# A nanobody against an AraC-type arabinose-binding/dimerisation domain

The target was an AraC-type arabinose-binding/dimerisation domain-containing protein from Streptosporangiaceae.

Target sequence: MSTHVFFEPHEWSFQKLGHRGKLFESSSAVTSSNHLIIEIHGRLPAWLCQLECDFVYYVLEGHGTFHFEDRQENCKQGNLVTIPRGTKFTYEGDALKMLLTSTPPWGPAQERVFDDED

Starting nanobody, numbered sequentially along the chain: DVQLVESGGGLVQPGGSLRLSCAASGFTFSLYLMGWFRQAPGKEREFIGSIRVKYDWIFYAVSEKGRFTISRDNSKNTLYLQMNSLRPEDTAVYYCAAKRYTSSSAGFAYWGQGTLVTVSS

The predicted pose of the binder on its target:
């Protein structure tokens, strides 16, 4: 089947402790980016940095706060959040649901994770 | 020294199943991103999926379409790949890889030697 319209995925690509995401299969048709539905209830347990990917979030539902090294910014439905590669960030939300677009397609090996674990 | 040793490869019929293991040593398993890759003859190495061990964050490449499952046993420092509904196209050398998830390098630092999986009648 040729597919130009993609359903929100049924299965979570990752989920743990209130943080979960679903990867659209759109990368089979458009290879320059990938897209995920992200849901979060609470705060990410770590700070992140995408070494090779630019992230763009669009808020579909809920409220949240993105934390950067020098500021924090609130977000709500209809807001766009842009995170250029190399930016250290984390975020939190109460029933926050977002569409994430990663350019180029996100992969885990380029993601740096910071926490207080040795 | 960091070592990754894959095992469990072999000959299997189409539609069959196989579980691969990757025994890890020489590092604190919970601090690592662990991944599975494969390389079919004449093809580029292909990412299958990964797990951030501490957080149990598992990510699968889209091409797997639910046939493969990543898991681990922390008491044995072992990563697993369960492969179901195998097809001839799954024939490849399978590799596990690791990187410390706090690393500022964008790629995996450690690789196993690989284990061959052949799917044929």
């Amino acid at each position: 089947m040729s597919t130009h319209v993609f359903f929100e995925p049924h299965e979570w690509s990752f989920q743990k402790l209130g943080h979960r995401g679903k990867l659209f299969e759109s990368s089979s048709a458009v290879t320059s980016s990938n897209h995920l539905i992200i849901e979060i209830h609470g705060r990410l347990p770590a700070w992140l940095c995408q070494l090779e990917c630019d992230f763009v979030y669009y808020v579909l539902e809920g409220h949240g706060t993105f934390h950067f090294e020098d500021r924090q910014e609130n977000c709500k439905q209809g807001n766009l959040v842009t995170i250029p590669r190399g930016t250290k960030f984390t975020y939190e939300g109460d029933a926050l649901k977002m569409l994430l677009t990663s350019t180029p397609p996100w992969g885990p090996a380029q993601e740096r994770v910071f926490d207080d674990e040795d | 020294d960091v070592q990754l040793v894959e095992s469990g490869g072999g000959l299997v019929q189409p539609g069959g199943s196989l579980r691969l293991s990757c025994a890890a040593s020489g590092f604190t398993f919970s601090l690592y991103l662990m991944g599975w890759f494969r390389q079919a003859p004449g093809k580029e190495r292909e990412f299958i999926g990964s797990i951030r061990v501490k957080y149990d964050w598992i990510f699968y490449a889209v091409s797997e379409k639910g046939r493969f499952t990543i898991s681990r046993d922390n008491s044995k420092n072992t990563l697993y790949l369960q492969m179901n509904s195998l097809r001839p196209e799954d024939t490849a050398v399978y590799y596990c890889a690791a990187k410390r998830y706090t690393s500022s390098s964008a790629g995996f630092a450690y690789w196993g030697q690989g284990t061959l999986v052949t799917v044929s009648s």

No experiment stands behind these structures or binding outcomes; all are predictions.

## The loops facing target P108 and D115

The first mutant was L33D/K54Q/R100K. In the starting nanobody, its parent, L33 of CDR1 rested on target P108 and A109, K54 of CDR2 formed salt bridges with target D115 and E117, and R100 of CDR3 made no lasting contact. Predicted binding strength seemed far lower than the parent's, and no reliable bound structure emerged. Placing a carboxylate against nonpolar residues and removing a charge beside acidic ones could each have been costly.

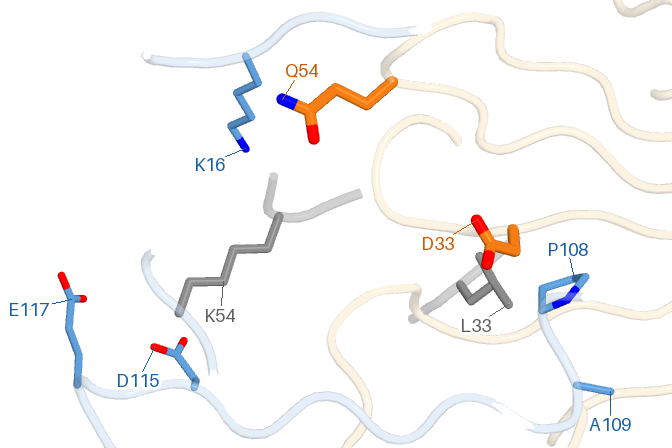
L33D and K54Q are shown near target P108, A109, D115 and E117, with old side chains gray, new ones orange and target residues blue. Each close-up shows one of several predicted models, with close polar atoms joined by dashes; a bond that most other predictions lack is treated as absent in the text.

F59W/T102W/G107I enlarged three binder residues. F59 had lain against target W106 and P108, T102 had made a backbone hydrogen bond to target R112, and G107 had grazed target A109. Its computed binding was judged far worse than the parent's. The mutant could not be placed with confidence, so crowding was only a plausible explanation.

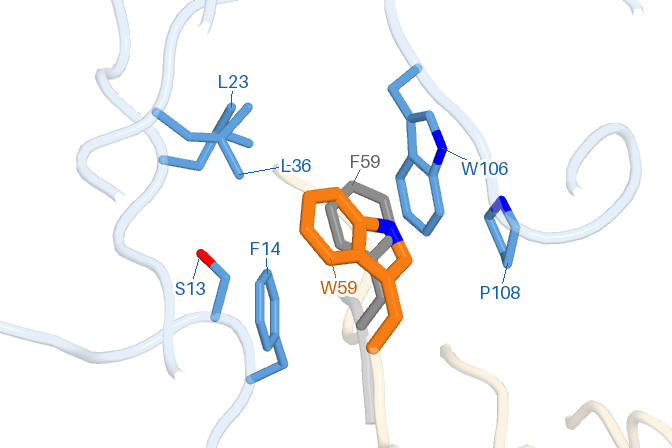
F59W is shown among target S13, F14, L23, W106 and P108.

I58K/F59V/S105F shortened the same phenylalanine and changed two peripheral residues: I58, near target S13 and F14, and S105, near target L51 and A109. Calculations indicated that the combination disfavored complex formation. V59 still reached target W106 but not P108, while K58 and F105 stayed peripheral. Elsewhere, A106 gained target L51, but Y55 lost its hydrogen bond to target D115 and W57 left target P45. Valine may have been too small to span the surface that the ring had covered.

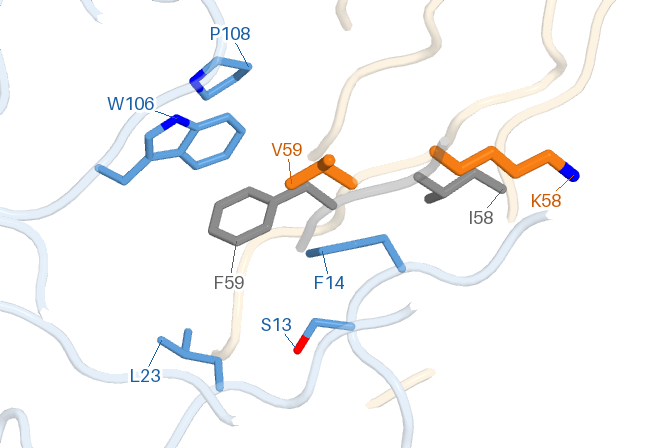
F59V and I58K are shown beside target S13, F14, W106 and P108.

Y55H/D56E/Y101F altered two tyrosines that each touched target V113 and hydrogen-bonded to target D115. Y55 also met target P45, and D56 formed a salt bridge with target K16. The mutant's affinity was estimated to be far below the parent's, with no dependable complex to inspect. Although the mutations looked conservative, they removed both hydroxyl groups, possibly leaving target D115 without good partners.

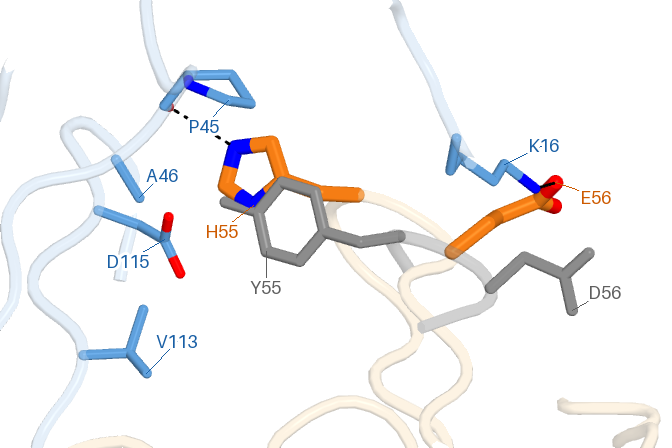
Y55H and D56E are shown with target K16, P45, V113 and D115.

W57Y/Y101R came next. W57 of CDR2 had leaned on target K16 and P45, while Y101 of CDR3, besides bonding to target D115, had paired its backbone with that of target V113. The predictions made this mutant a winner for binding, and it became the parent. R101 kept the backbone pairing and formed salt bridges with target D115 and D118. Y57 hydrogen-bonded to the backbone of target K16, although R52 lost its bond to the backbone of target P108. A positive charge probably suited the target's acidic tail, but the effects of the two mutations could not be separated.

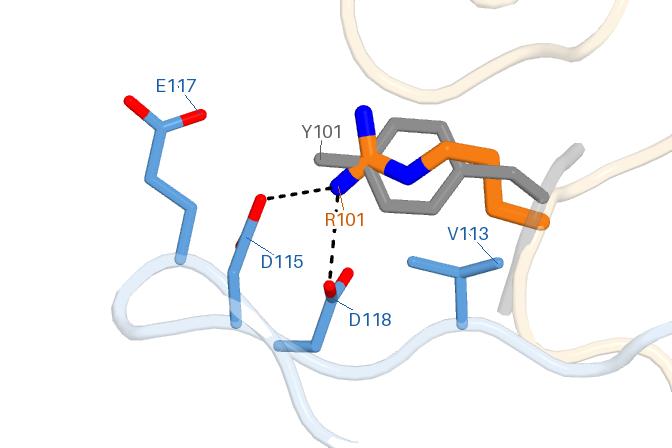
Y101R is shown beside target V113, D115, E117 and D118.

## CDR2 beside target K16 and P45

Y55L/T102Y removed a ring from CDR2 and added one to CDR3. In the new parent, Y55 touched target L17 and P45 and bonded to target D115, while T102 lay against target F114 and D118 and kept its backbone bond to target R112. Modelled binding appeared much weaker than the parent's, and the bound arrangement was uncertain. Either the loss of a flat aromatic face at 55 or the extra bulk at 102 might have been responsible.

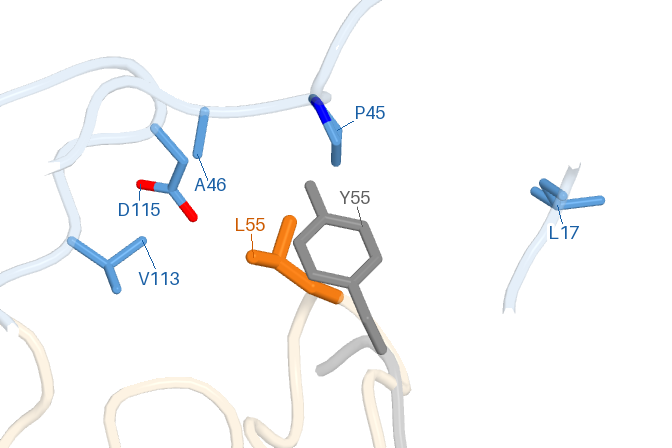
Y55L is shown among target L17, P45, A46, V113 and D115.

K54H/Y55S changed the same tyrosine together with the lysine that bridged to target D115 and E117. Set against the parent, its predicted binding was rated far worse. No trustworthy structure resulted. Serine retained a hydroxyl but presumably lacked the reach and packing surface of tyrosine, and histidine, mostly uncharged at neutral pH, was unlikely to preserve the salt bridges.

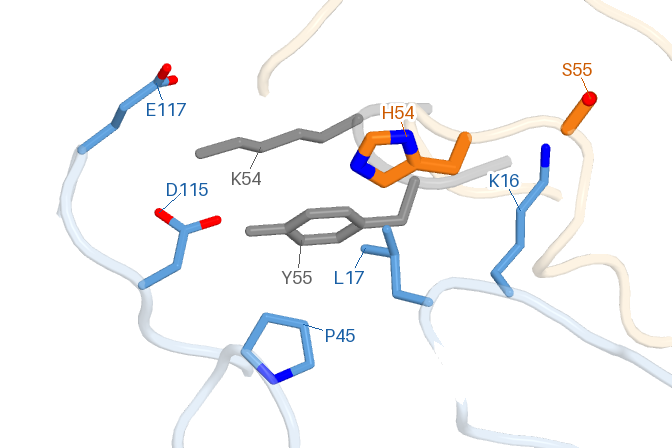
Y55S and K54H, laid onto the parent's pose, are shown with target L17, P45, D115 and E117.

S30T/Y57M/K99D involved all three CDRs. S30 had skimmed target E117, whereas Y57 and K99 had rested on target K16 and A109, respectively, and hydrogen-bonded to their backbones. The calculations suggested that these mutations strongly disfavored complex formation. T30 had no stable partner, and M57 only brushed target K16 and H19. D99 formed a salt bridge with target R112, but T102 lost its backbone bond to that residue and Y55 left target P45. The new ion pair, even with added backbone bonds from R52 to the target, apparently did not repay these losses.

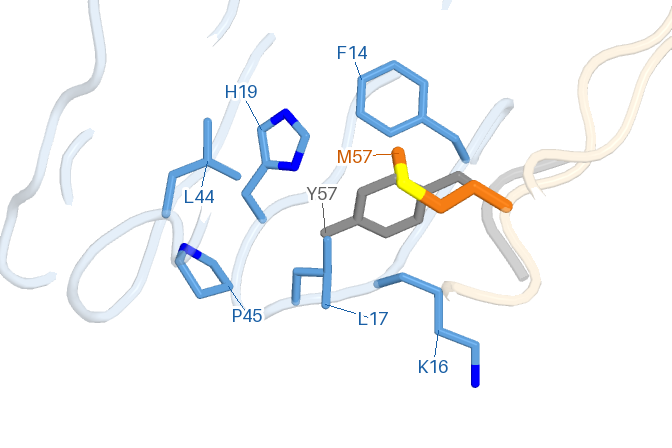
Y57M is shown near target K16, H19, L44 and P45.

Y55L/Y57N/S105A replaced the tyrosines that covered target K16, L17 and P45, along with the serine near target L51. Estimated affinity was far lower than the parent's. Without a credible complex the cause remained open, though the loss of aromatic packing in CDR2 seemed likelier than the small change at 105.

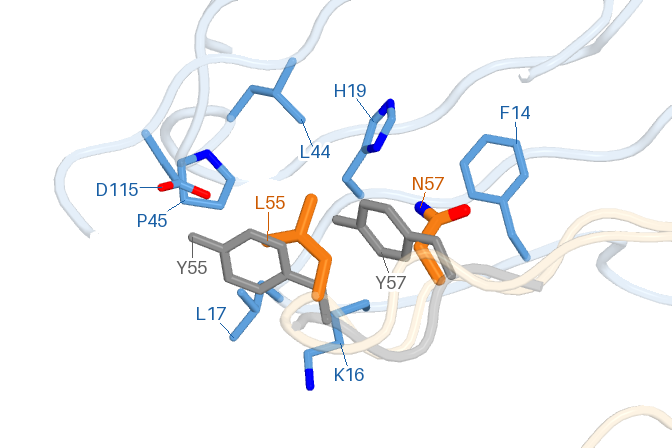
Y55L and Y57N are shown with target K16, L17, P45 and D115.

## CDR3 along target Q110 to D118

In I58K/A106Y, the old isoleucine had lightly touched target S13 and F14, and the alanine had sat against target E52 and Q110. The predictions made this pair a loser for binding. Both new residues kept the same neighbors, but R52 lost its salt bridge to target E111, and Y55 lost target P45 and D115. The larger residue at 106 may have shifted the nanobody, although I58K could also have contributed.

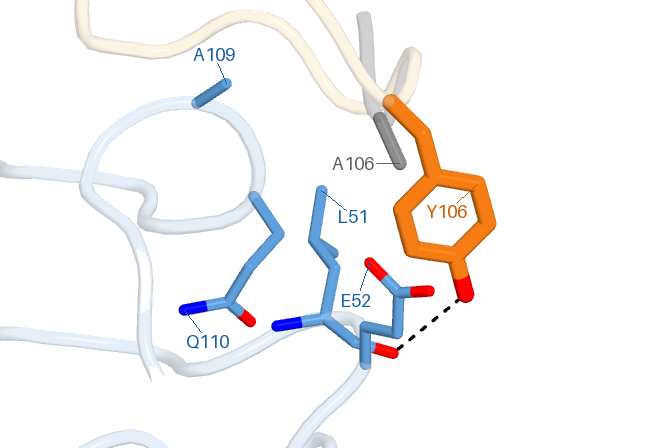
A106Y is shown beside target L51, E52, A109 and Q110.

S50R/F59L/R101N changed two residues resting on target P108, of which F59 also touched target L23 and W106, and the arginine paired with target D115 and D118. Computed binding strength seemed far below the parent's, and no binding mode could be assigned with confidence. Crowding at 50, poorer packing at 59 and the lost charge at 101 were all possible causes.

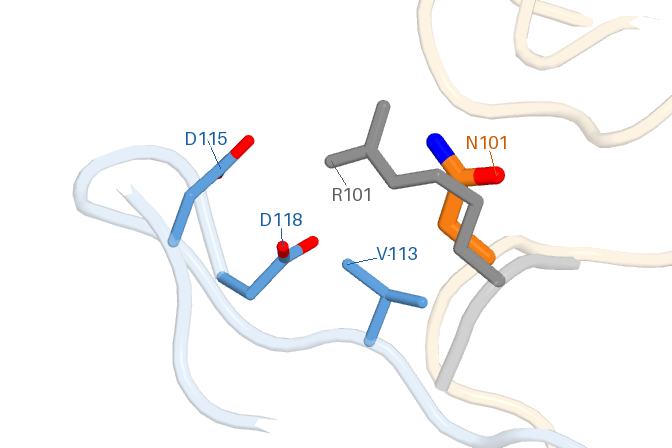
R101N, laid onto the parent's pose, is shown with target V113, D115 and D118.

## The surface between target L44 and V113

R52V/Y57W/S105G returned tryptophan to position 57. R52 had formed a salt bridge with target E111 and touched target V113, Y57 had engaged target K16, and S105 had grazed target L51 and A109. Modelled binding was judged better than the parent's, and all three mutations were carried forward. V52 and G105 made only glancing contacts, but W57 spread across target K16, L44, P45, L48 and V113. Since tryptophan had covered less of this surface in the starting nanobody, shortening residue 52 may have given it room.

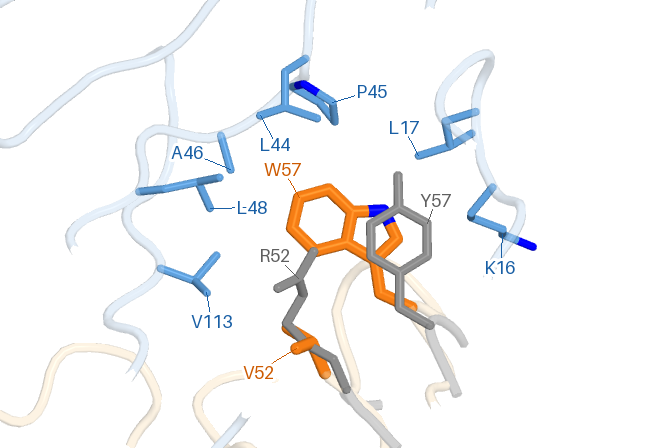
Y57W and R52V are shown among target K16, L44, P45, L48 and V113.

L33I/W57S/G105Y replaced that tryptophan, the leucine on target P108 and the glycine near target L51. Calculations indicated that the set was roughly neutral toward complex formation, and the parent was retained. All three new side chains made only slight contact. However, F59 gained target F14, K99 bonded to the backbone of target E111, and G107 paired backbones with target A109. These gains may have offset the lost packing; in this setting, W57 was not indispensable.

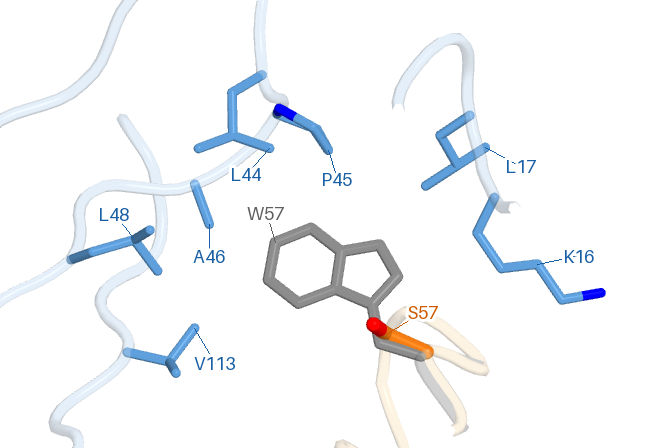
W57S is shown with target K16, L44, P45, L48 and V113.

Y55F/A106S removed one hydroxyl and added another. Y55 had touched target P45, A46 and V113 and bonded to target D115, while A106 had met target E52 and Q110. Affinity was estimated to be close to that of the parent, which stayed in place. F55 kept the packing without the hydrogen bond, and S106 added a bond to target E52. The ring at 55 thus seemed more important than its hydroxyl, unless the serine masked a loss.

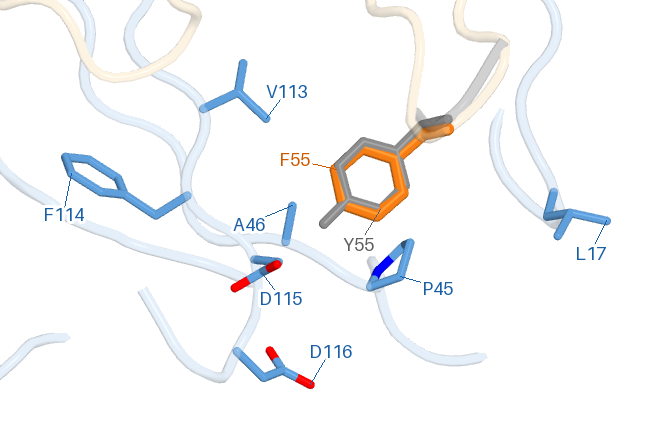
Y55F is shown beside target P45, A46, V113 and D115.

V52Y/K54H/Y55W lay wholly within CDR2. V52 had scarcely reached target V113, K54 had formed a salt bridge with target D115, and Y55 had spanned target P45, A46, V113 and D115. This mutant was a predicted winner for binding and became the parent. Y52 hydrogen-bonded to target E111 and lay on target V113, H54 bonded to target D115, and W55 covered target A46, V113, F114 and D115. W57 gained target H19 and lost target P45, Y60 paired backbones with target S13, and R101 lost its salt bridge to target D115. Broader aromatic packing and new hydrogen bonds probably outweighed the lost ion pairs. The tolerance of K54H here also pointed to serine as the likelier problem in K54H/Y55S.

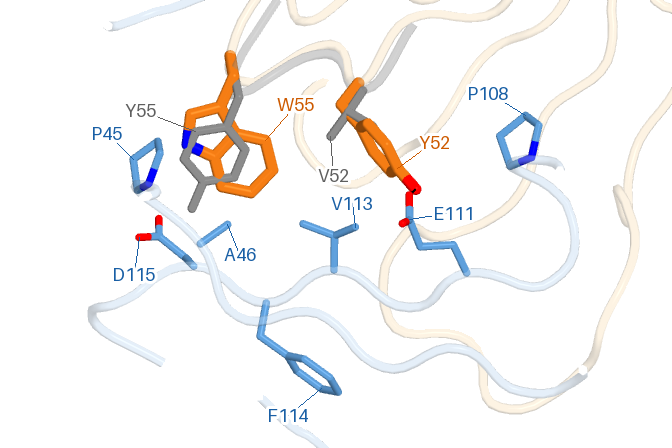
Y55W and V52Y are shown with target A46, E111, V113, F114 and D115.

W55Q/S103R/G107S changed the new tryptophan, a serine at the fringe of target L51 and R112, and the glycine whose backbone paired with target A109. Predicted binding appeared far weaker than the parent's, and no convincing complex was obtained. Glutamine probably could not replace the indole's broad face, and a side chain at 107 may have disturbed the close approach of the backbones.

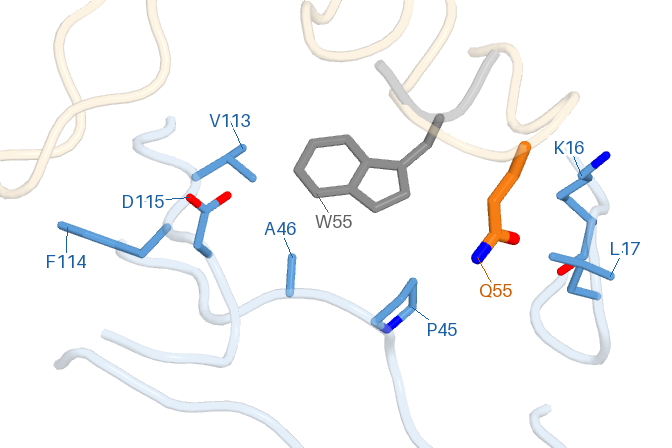
W55Q is shown among target P45, A46, V113, F114 and D115.

## The patch at target F14 and W106

F59H/G105A altered the phenylalanine lying on target S13, F14 and W106 and the glycine skirting target L51 and A109. Its computed binding was judged worse than the parent's. H59 retained target F14 and W106 but lost target S13. A105 remained peripheral, and K99 lost its bond to the backbone of target A109. A smaller, more polar ring may have suited this aromatic patch less well, though alanine could also have altered CDR3.

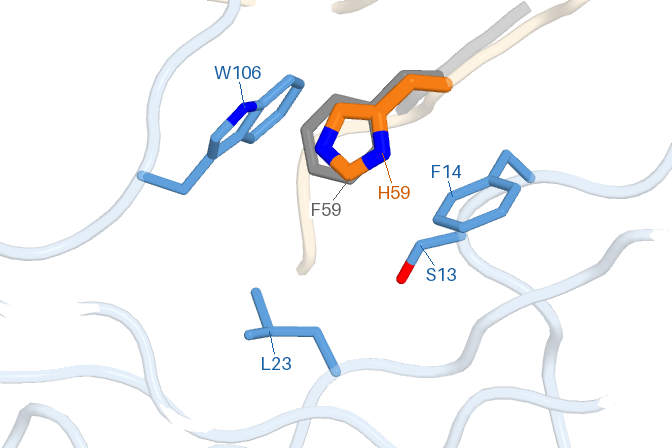
F59H is shown beside target S13, F14, L23 and W106.

## The interface as a whole

The best design was the one produced by V52Y/K54H/Y55W. It differed from the starting nanobody by R52Y/K54H/Y55W/Y101R/S105G and was predicted to bind far better, in a confidently modelled complex.

Final sequence: DVQLVESGGGLVQPGGSLRLSCAASGFTFSLYLMGWFRQAPGKEREFIGSIYVHWDWIFYAVSEKGRFTISRDNSKNTLYLQMNSLRPEDTAVYYCAAKRRTSSGAGFAYWGQGTLVTVSS

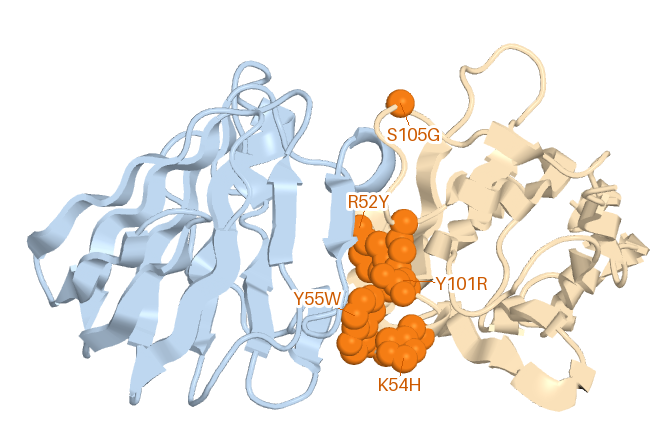
The whole final complex is shown with the target pale blue, the binder pale orange and the side chains that differ from the start as orange spheres.

Because every mutant combined mutations, preferences at single positions remained inferences. In CDR2, the predictions favored a large hydrophobic aromatic at binder position 55, beside target A46 and V113, and phenylalanine at 59, against target F14 and W106. The best design supported these with hydrogen-bond donors at 52 and 54 for target E111 and D115, and aspartate at 56 for target K16. Tryptophan served well at 57 but was replaceable, and position 33 in CDR1 suited an aliphatic residue near target P108.

In CDR3, the predictions favored arginine at 101 facing the target's acidic tail, lysine at 99 bonding to its backbone, and compact residues at 102, 106 and 107, where the loop followed target residues 109 to 114. They weighed against combinations that put acids at binder positions 33 or 99, smaller or nonaromatic residues at 55, substitutes for phenylalanine at 59, bulky rings at 102 or 106, or a side chain at 107.